Target, a hypervirulence associated TUDOR domain-containing protein from Nostocales: MHTPKTFPIGERVLILHPAYVAGKIGVVRAQEILSDGQPSGRWLIEIDSENIIVSLTANEFQVIIR

Starting design, a 92-residue minibinder: LKIKYSIEITLYENENGEPYLMIEMNFLDKNGNPRYLMFVYFIEEDKLYPVPREPYNDFSGLSDEEKEEIYKIVIEELKKDLEKREKEKLLQ

Computed backbone of the complex, before any changes:
């Protein structure tokens, strides 16, 4: 059983997938919650250059390690 | 232009306590095809973001007239929702 990954709000990430946003830098804004109140397993990531938010699984982005 | 739609707006807080609204809009485009758009509004920032959920449910294939009307609807419904939430807060 894997420990659920969490990411602090404001964390900078490199987007790996899907292709239309891959390679862009994002910022974690929220854990996505479904209308039934359950976490979706996705995170809301703001794309600095696009003024959009994308909904990604933890496998679709990577924390930028300094 | 009249767009047939339904909209659901849900209040959330992120881990830092920042309130945001998730806005889900289902509508029929000008060809009668069902479409879905999602937006997120961060209340304290007063900033609305589109959230492309899948490549097929972005603004692709919508006319400029449809896009304008969609944003008009979203902003009007968001304003109504915010006013309603403020009234409910005052009654508590």
């Amino acid at each position: 059983m894997h420990t659920p990954k969490t990411f602090p709000i404001g964390e900078r990430v490199l987007i790996l997938h899907p292709a239309y946003v891959a390679g862009k830098i994002g910022v974690v804004r929220a854990q996505e919650i479904l209308s039934d109140g359950q976490p979706s397993g996705r995170w809301l990531i703001e794309i600095d250059s696009e003024n959009i938010i994308v909904s990604l699984t933890a496998n679709e982005f990577q924390v930028i390690i300094r | 232009l009249k767009i047939k739609y339904s909209i659901e707006i849900t209040l959330y807080e992120n881990e830092n306590g920042e309130p945001y609204l998730m806005i889900e809009m289902n509508f029929l485009d000008k060809n009668g095809n069902p479409r879905y758009l999602m937006f997120v509004y961060f209340i304290e920032e007063d900033k609305l973001y589109p959230v492309p959920r899948e490549p097929y449910n972005d603004f692709s294939g919508l006319s400029d007239e449809e896009k304008e009307e969609i944003y008009k609807i979203v902003i009007e419904e968001l304003k109504k929702d915010l006013e309603k939430r403020e009234k409910e807060k005052l009654l508590q």

The site lies across the target's strands and adjoining loops. Target Ile9, Ala30, Ile33, Leu44, Ile52 and Ile53 offer nonpolar surface, alongside the charged Arg29, Glu32, Arg42 and Glu46. The binder's first strand reaches the target backbone at Arg29, Ile33 and Leu34, while its fourth pairs with the backbone of target Ile53.

All structures and outcomes here are computed rather than measured, with each effect judged by comparing predicted interfaces. Each round mutates the best design so far, called the baseline.

## Round 1: Y49L

Q: Binder Tyr49, on the fourth strand, hydrogen-bonds to target Arg29 and Glu46 and lies against Glu46, Asn51, Ile52 and Ile53. What does Y49L do?

A: Computed binding goes up, and Y49L enters the baseline. Leucine keeps the packing without the hydrogen bonds, and binder Lys47 gains a salt bridge to target Glu46, though it also nears Arg29. The smaller side chain may leave room for that pairing.

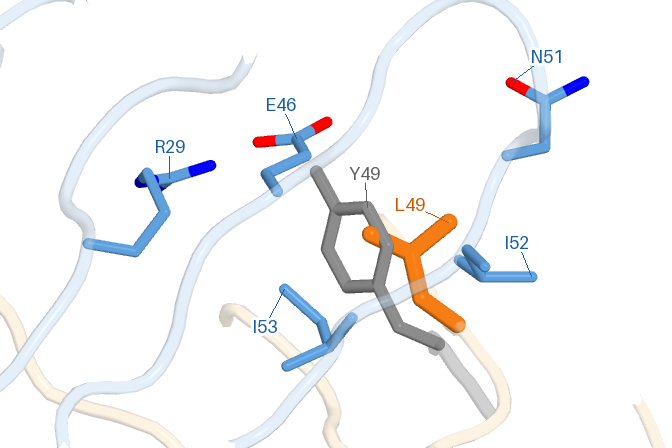
Y49L, with the old side chain gray, the new one orange, and target Arg29, Glu46, Asn51, Ile52 and Ile53 blue. In every panel, a dashed line is a polar contact in that particular model; the text goes by what most predictions agree on, which may be fewer bonds.

## Round 2: E15L+V40A+Y56G

Q: Binder loop residue Glu15 rests on target Ile9, third-strand Val40 grazes target Ile53, and loop residue Tyr56 has no lasting contact. How does E15L+V40A+Y56G fare?

A: It ranks lower and is dropped. Leu15 adds contact with target Trp43, Ala40 still grazes Ile53, and Gly56 stays free. These contacts do not explain the decline, and no single mutation can be blamed.

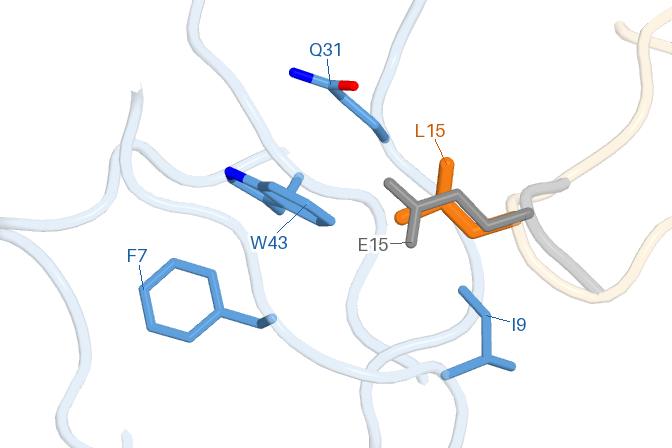
E15L beside target Phe7, Ile9, Gln31 and Trp43.

## Round 3: Y12E

Q: Binder Tyr12, on the first strand, leans on target Ile33 and hydrogen-bonds to its backbone. What follows from Y12E?

A: Computed binding goes down sharply, so tyrosine stays. Glu12 still touches Ile33 but loses the hydrogen bond. A carboxylate cannot donate to a backbone carbonyl, and its charge is probably costly beside a nonpolar side chain.

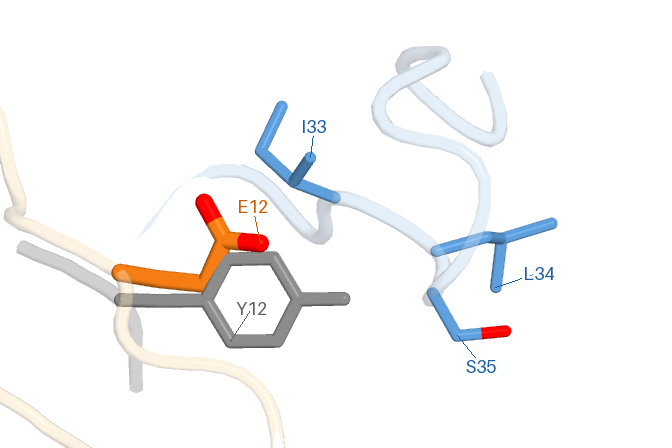
Y12E with target Ile33, Leu34 and Ser35.

## Round 4: P50S

Q: Binder Pro50, on the fourth strand, touches target Ile52 and pairs backbone to backbone with Ile53. How does P50S compare?

A: It ranks worse and is discarded. Ser50 adds a backbone bond to target Asn51 but leaves Ile52. Among other shifts, binder Val51 loses target Ile53, and binder Arg53 loses its salt bridge to target Glu32. Proline may hold this strand in a shape that suits its neighbors.

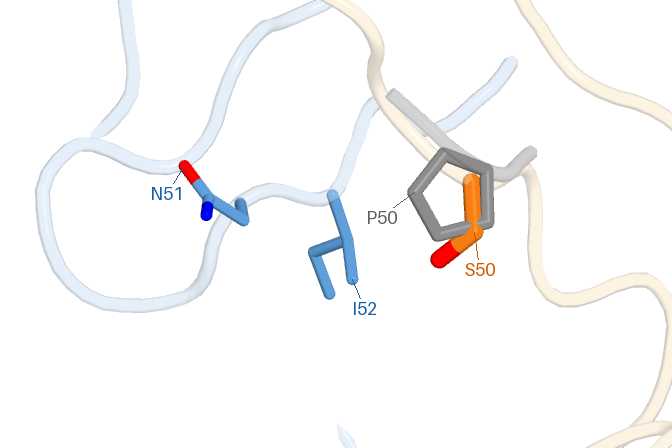
P50S next to target Asn51 and Ile52.

## Round 5: K47P+P52Q+R53W

Q: On the binder's fourth strand, Lys47 pairs with target Glu46, Pro52 touches target Ile52, and Arg53 bonds to target Glu32 and Ser55. What does K47P+P52Q+R53W do?

A: It ranks far lower and is rejected. The binder cannot be placed reliably, so its new contacts are unknown. Removing both salt bridges or putting proline into the strand could be responsible.

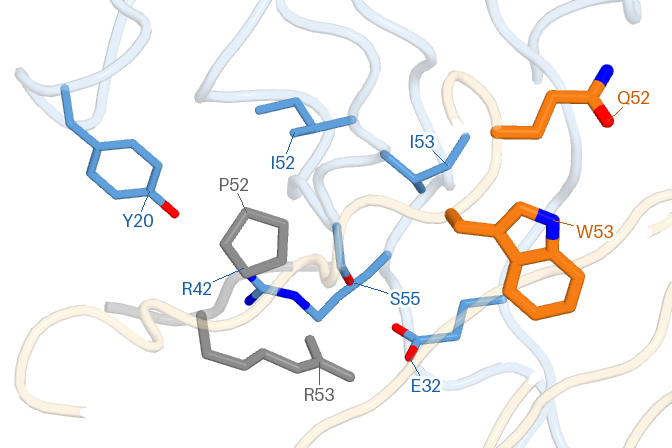
R53W and P52Q laid onto the earlier pose, with target Tyr20, Glu32, Arg42, Ile52, Ile53 and Ser55.

## Round 6: Y56E

Q: Binder Tyr56 sits in a loop without a regular partner on the target. Does Y56E matter?

A: Computed binding is about level, and the baseline stands. Glu56 finds no partner either, so its charge probably has little to act on.

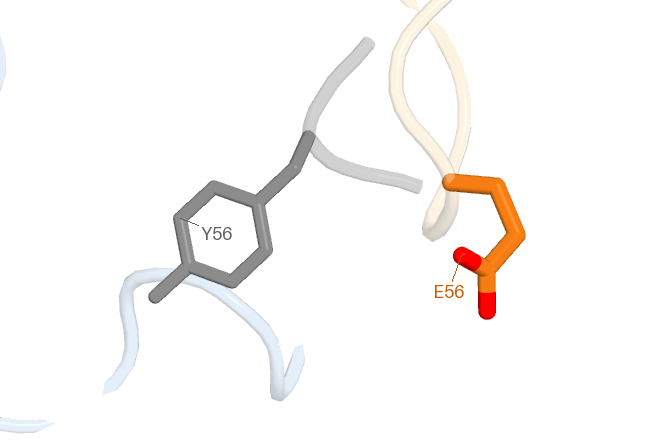
Y56E, with the old binder laid onto the new pose and no target residue close enough to draw.

## Round 7: Y56F

Q: Y56F removes only the hydroxyl from the same unengaged binder tyrosine. What happens?

A: The ranking hardly moves, and Tyr56 is retained. Phe56 also makes no lasting contact, suggesting that the hydroxyl contributes little to the interface.

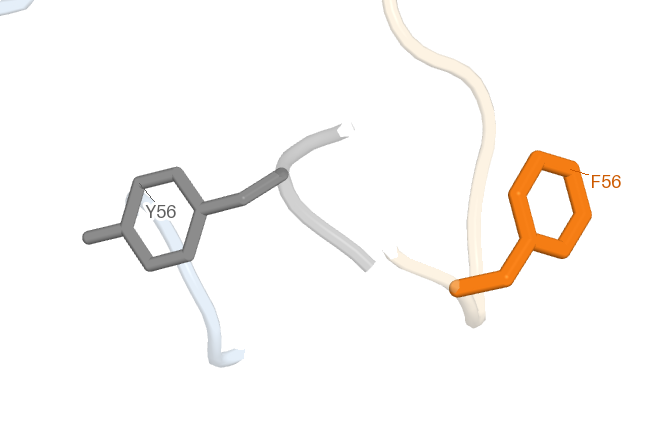
Y56F, with the old binder overlaid on the new pose and no target residue within drawing range.

## Round 8: N14H+F42Q+Y56W

Q: Binder Asn14, on the first strand, touches target Ile9 and Ala30 and bonds to the Arg29 backbone. Binder Phe42, on the third, covers target Arg29 and Ile53, while binder Tyr56 is free. How does N14H+F42Q+Y56W rank?

A: Far worse, and it is set aside. No trustworthy arrangement of the complex emerges. Since position 56 tolerates other substitutions, losing the asparagine's bond or the phenylalanine's nonpolar cover seems the likelier cause, though neither is isolated here.

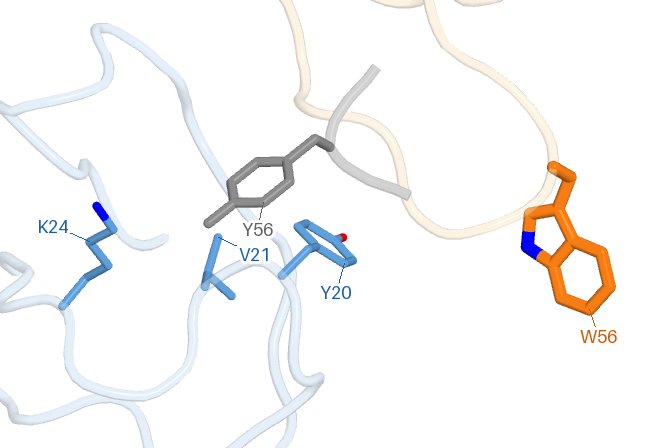
Y56W laid onto the earlier pose, near target Tyr20, Val21 and Lys24.

## Round 9: E15Y+E45P+L49G

Q: Binder Glu15 touches target Ile9, binder loop residue Glu45 pairs with target Arg29, and binder Leu49 lies against target Glu46 and Asn51 through Ile53. What comes of E15Y+E45P+L49G?

A: The combination is predicted to impair binding severely and is not kept. Its placement is too uncertain to assign contacts. Glycine removes a packing side chain and proline a charge partner, and either might unsettle the interface.

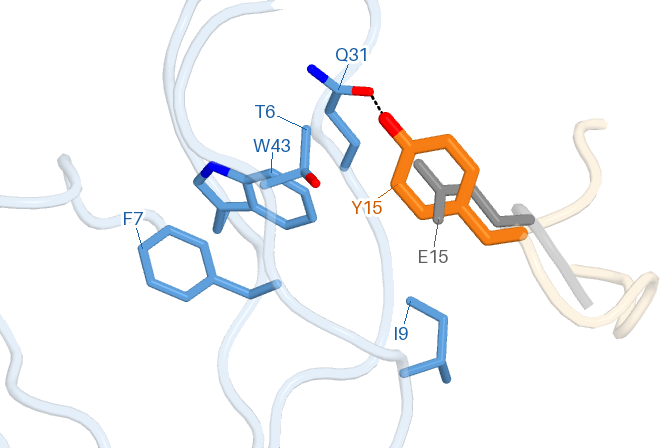
E15Y with target Thr6, Phe7, Ile9, Gln31 and Trp43.

## Round 10: T10S+E15L+P52L

Q: Binder Thr10, on the first strand, has no consistent contact, while Glu15 touches target Ile9 and Pro52 target Ile52. What does T10S+E15L+P52L do?

A: It ranks higher, and all three mutations join the baseline. Ser10 brushes target Ser35, and Leu15 spans target Ile9 and Trp43. Leu52 meets target Tyr20, Ile52 and Val54 and forms backbone bonds with Ile53 and Ser55. Binder Glu8 and Glu24 also reach target Ser35.

Unlike proline, leucine has a backbone NH to donate, which plausibly extends the strand pairing. Credit remains shared, and E15L also appears in the lower-ranked design of round 2.

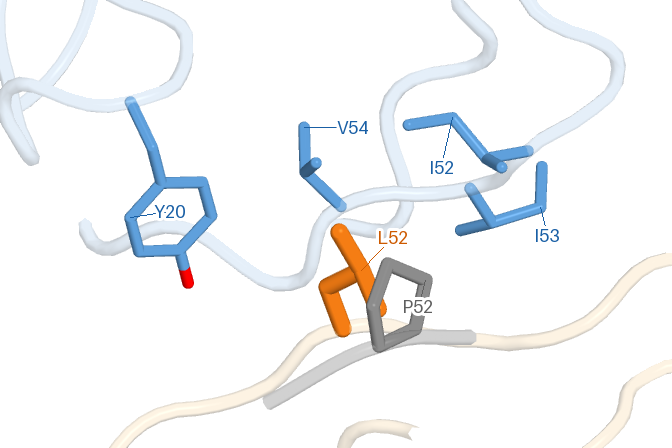
P52L against target Tyr20, Ile52, Ile53 and Val54.

## Round 11: Y20M+K47R+Y56M

Q: The binder's own Tyr20, on the second strand, touches target Ala30 and bonds to the Gln31 backbone. Binder Lys47 pairs with target Glu46 near Arg29, and binder Tyr56 remains free. What about Y20M+K47R+Y56M?

A: Computed binding holds roughly steady, so the baseline is unchanged. Met20 keeps the Ala30 contact without the hydrogen bond, while Arg47 keeps the salt bridge and adds a bond to target Asn51. Gains and losses may cancel, or each may be small.

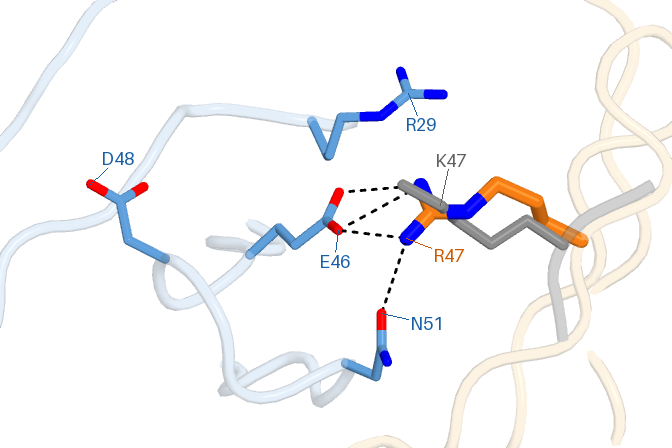
K47R among target Arg29, Glu46, Asp48 and Asn51.

## Round 12: V51I

Q: Binder Val51, on the fourth strand, rests against target Ile53. What does the extra carbon of V51I do?

A: The design ranks about the same, and valine stays. Ile51 reaches target Leu44 as well as Ile53, so there appears to be room for more bulk but little reward for it.

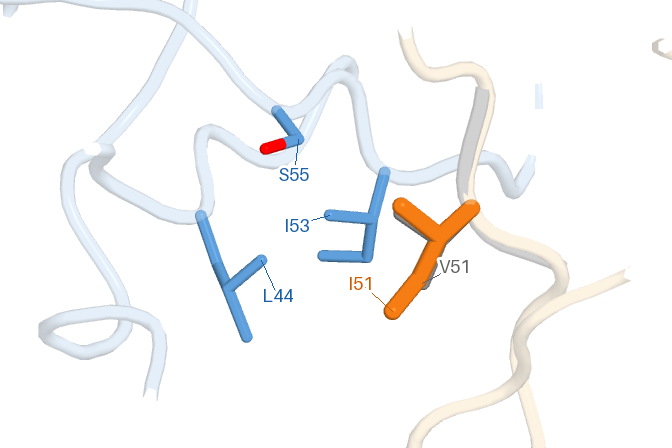
V51I beside target Leu44, Ile53 and Ser55.

## Round 13: Y12D+R53P+E54I

Q: Binder Tyr12 now touches target Ile33 and bonds to the Leu34 backbone. Binder Arg53 pairs with target Glu32 and touches Ser55, and binder Glu54 bonds to target Tyr20. How does Y12D+R53P+E54I fare?

A: Computed binding goes down steeply, and the set is dropped. Asp12 keeps only the Ile33 contact, while Pro53 and Ile54 merely skim the target. The acid at position 12 echoes round 3, but the lost salt bridge and the lost bond to target Tyr20 may also contribute.

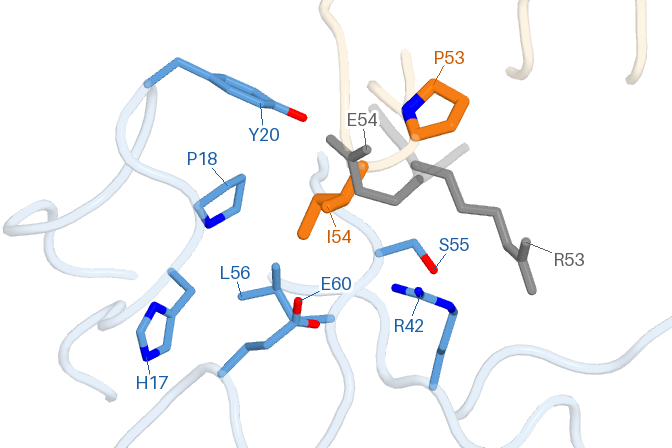
R53P and E54I with target residues including Pro18, Tyr20, Arg42, Ser55 and Glu60.

## Round 14: L52H

Q: Binder Leu52 contacts target Tyr20, Ile52 and Val54 and pairs with the backbone of Ile53 and Ser55. What does L52H change?

A: The ranking is essentially unchanged, and leucine is retained. His52 loses the Tyr20 and Val54 contacts but preserves the backbone bonds. This suggests that strand pairing matters more here than side-chain packing.

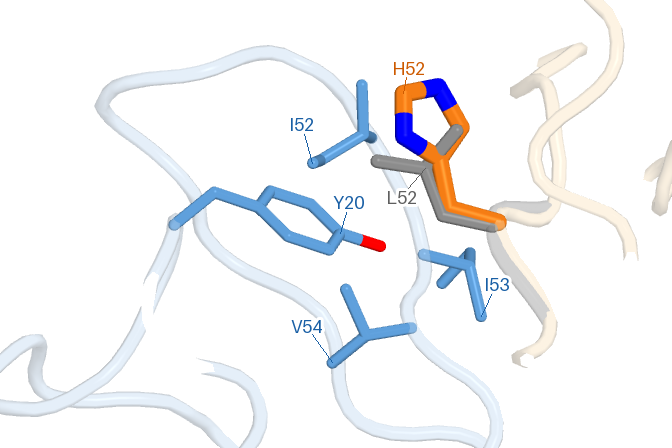
L52H with target Tyr20, Ile52, Ile53 and Val54.

## Round 15: N14F

Q: Binder Asn14 nestles against target Ile9 and Ala30 while bonding to the Arg29 backbone. How does N14F compare?

A: It is predicted to impair binding, so asparagine stays. Phe14 makes no lasting contact, and neighboring Leu15 loses target Trp43. The ring cannot replace the amide's hydrogen bonding and is probably too large for this spot.

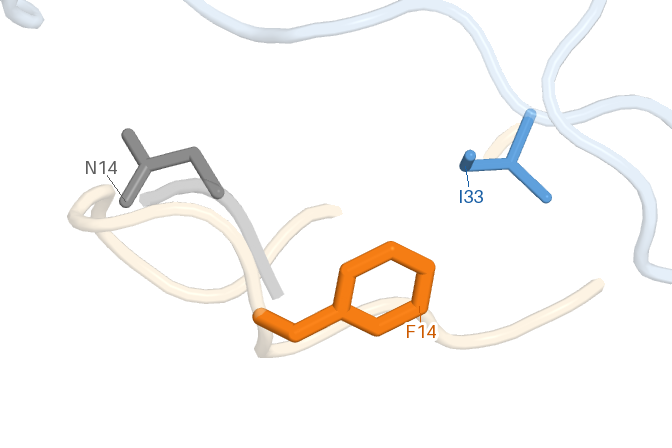
N14F, with the old binder laid onto the new pose, near target Ile33.

## Round 16: Y12H

Q: Binder Tyr12 lies on target Ile33 and bonds to the Leu34 backbone. What does Y12H do?

A: It ranks better and becomes the baseline. His12 stays against Ile33 and bonds to that residue's backbone instead. Binder Ser10 settles onto target Ser35, and binder Tyr20 gains target Leu44 and a bond to the Ile33 backbone. Like tyrosine, and unlike the acids, histidine offers a ring and a hydrogen-bond donor, and its smaller size may let nearby residues draw closer.

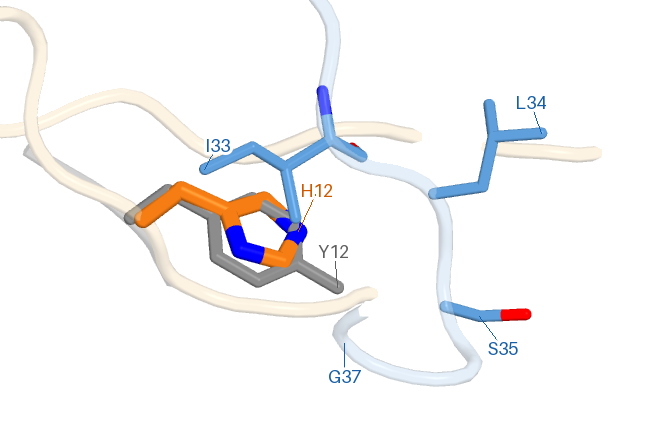
Y12H beside target Ile33, Leu34, Ser35 and Gly37.

## Round 17: R53I

Q: Binder Arg53 lies along target Glu32, Arg42 and Ser55, forming a salt bridge with Glu32 close to the like charge of Arg42. What follows from R53I?

A: The design ranks far lower, so arginine remains. Ile53 only brushes target Tyr20 and Arg42, and binder Tyr20 and Val40 lose contacts with target Ile33 and Ile53, respectively. Arginine's reach and salt bridge apparently outweigh any repulsion from Arg42.

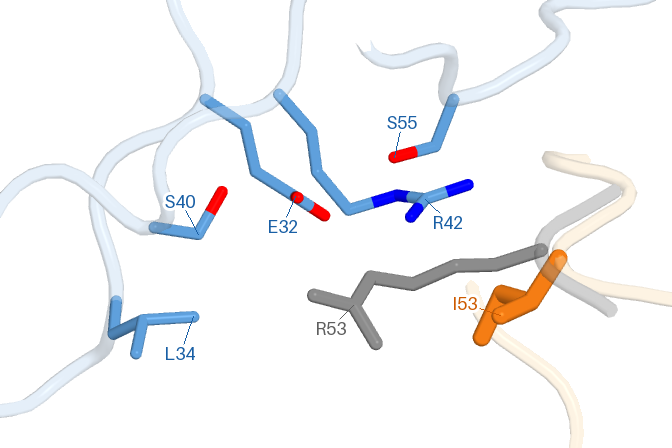
R53I with target Glu32, Leu34, Ser40, Arg42 and Ser55.

## The resulting design

The best design comes from round 16, carries T10S+Y12H+E15L+Y49L+P52L and ranks far higher than the start, with a confidently predicted interface.

Final sequence: LKIKYSIEISLHENLNGEPYLMIEMNFLDKNGNPRYLMFVYFIEEDKLLPVLREPYNDFSGLSDEEKEEIYKIVIEELKKDLEKREKEKLLQ

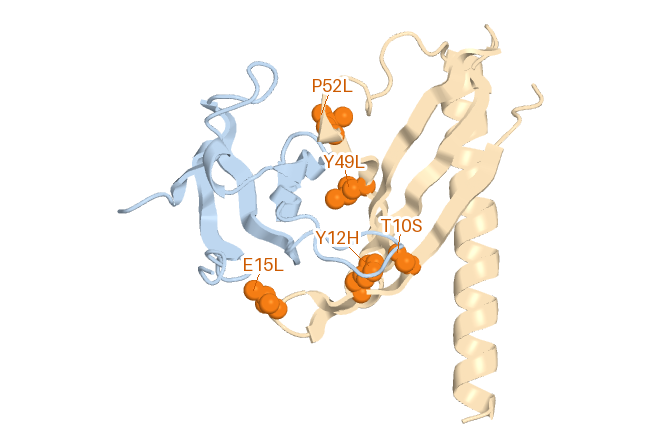
The final complex, with the target pale blue, the binder pale orange and side chains that differ from the start as orange spheres.

## What this target wants

The predictions favor a fourth strand that pairs with the backbone of target Ile53 and Ser55. Along that binder strand they prefer leucine to tyrosine at 49 and proline to serine at 50. Valine or isoleucine serves at 51, and leucine or histidine, each with a backbone NH, at 52. Arginine at 53, reaching target Glu32, is strongly preferred to isoleucine.

On the binder's first strand, they favor side chains that hydrogen-bond to the target backbone: a ring with a donor at 12, histidine above tyrosine, and a compact asparagine at 14. Leu15 against target Ile9 and Trp43, Phe42 over target Ile53, and salt bridges from Glu45 and Lys47 to target Arg29 and Glu46 also feature, though these positions are tested only in combinations.

The changes to avoid, by these predictions, are an acid at binder position 12, a bulky ring at 14 and loss of Arg53, along with stripping several contacts at once. Varying position 56 brings no computed gain, and an added contact alone does not ensure a higher rank.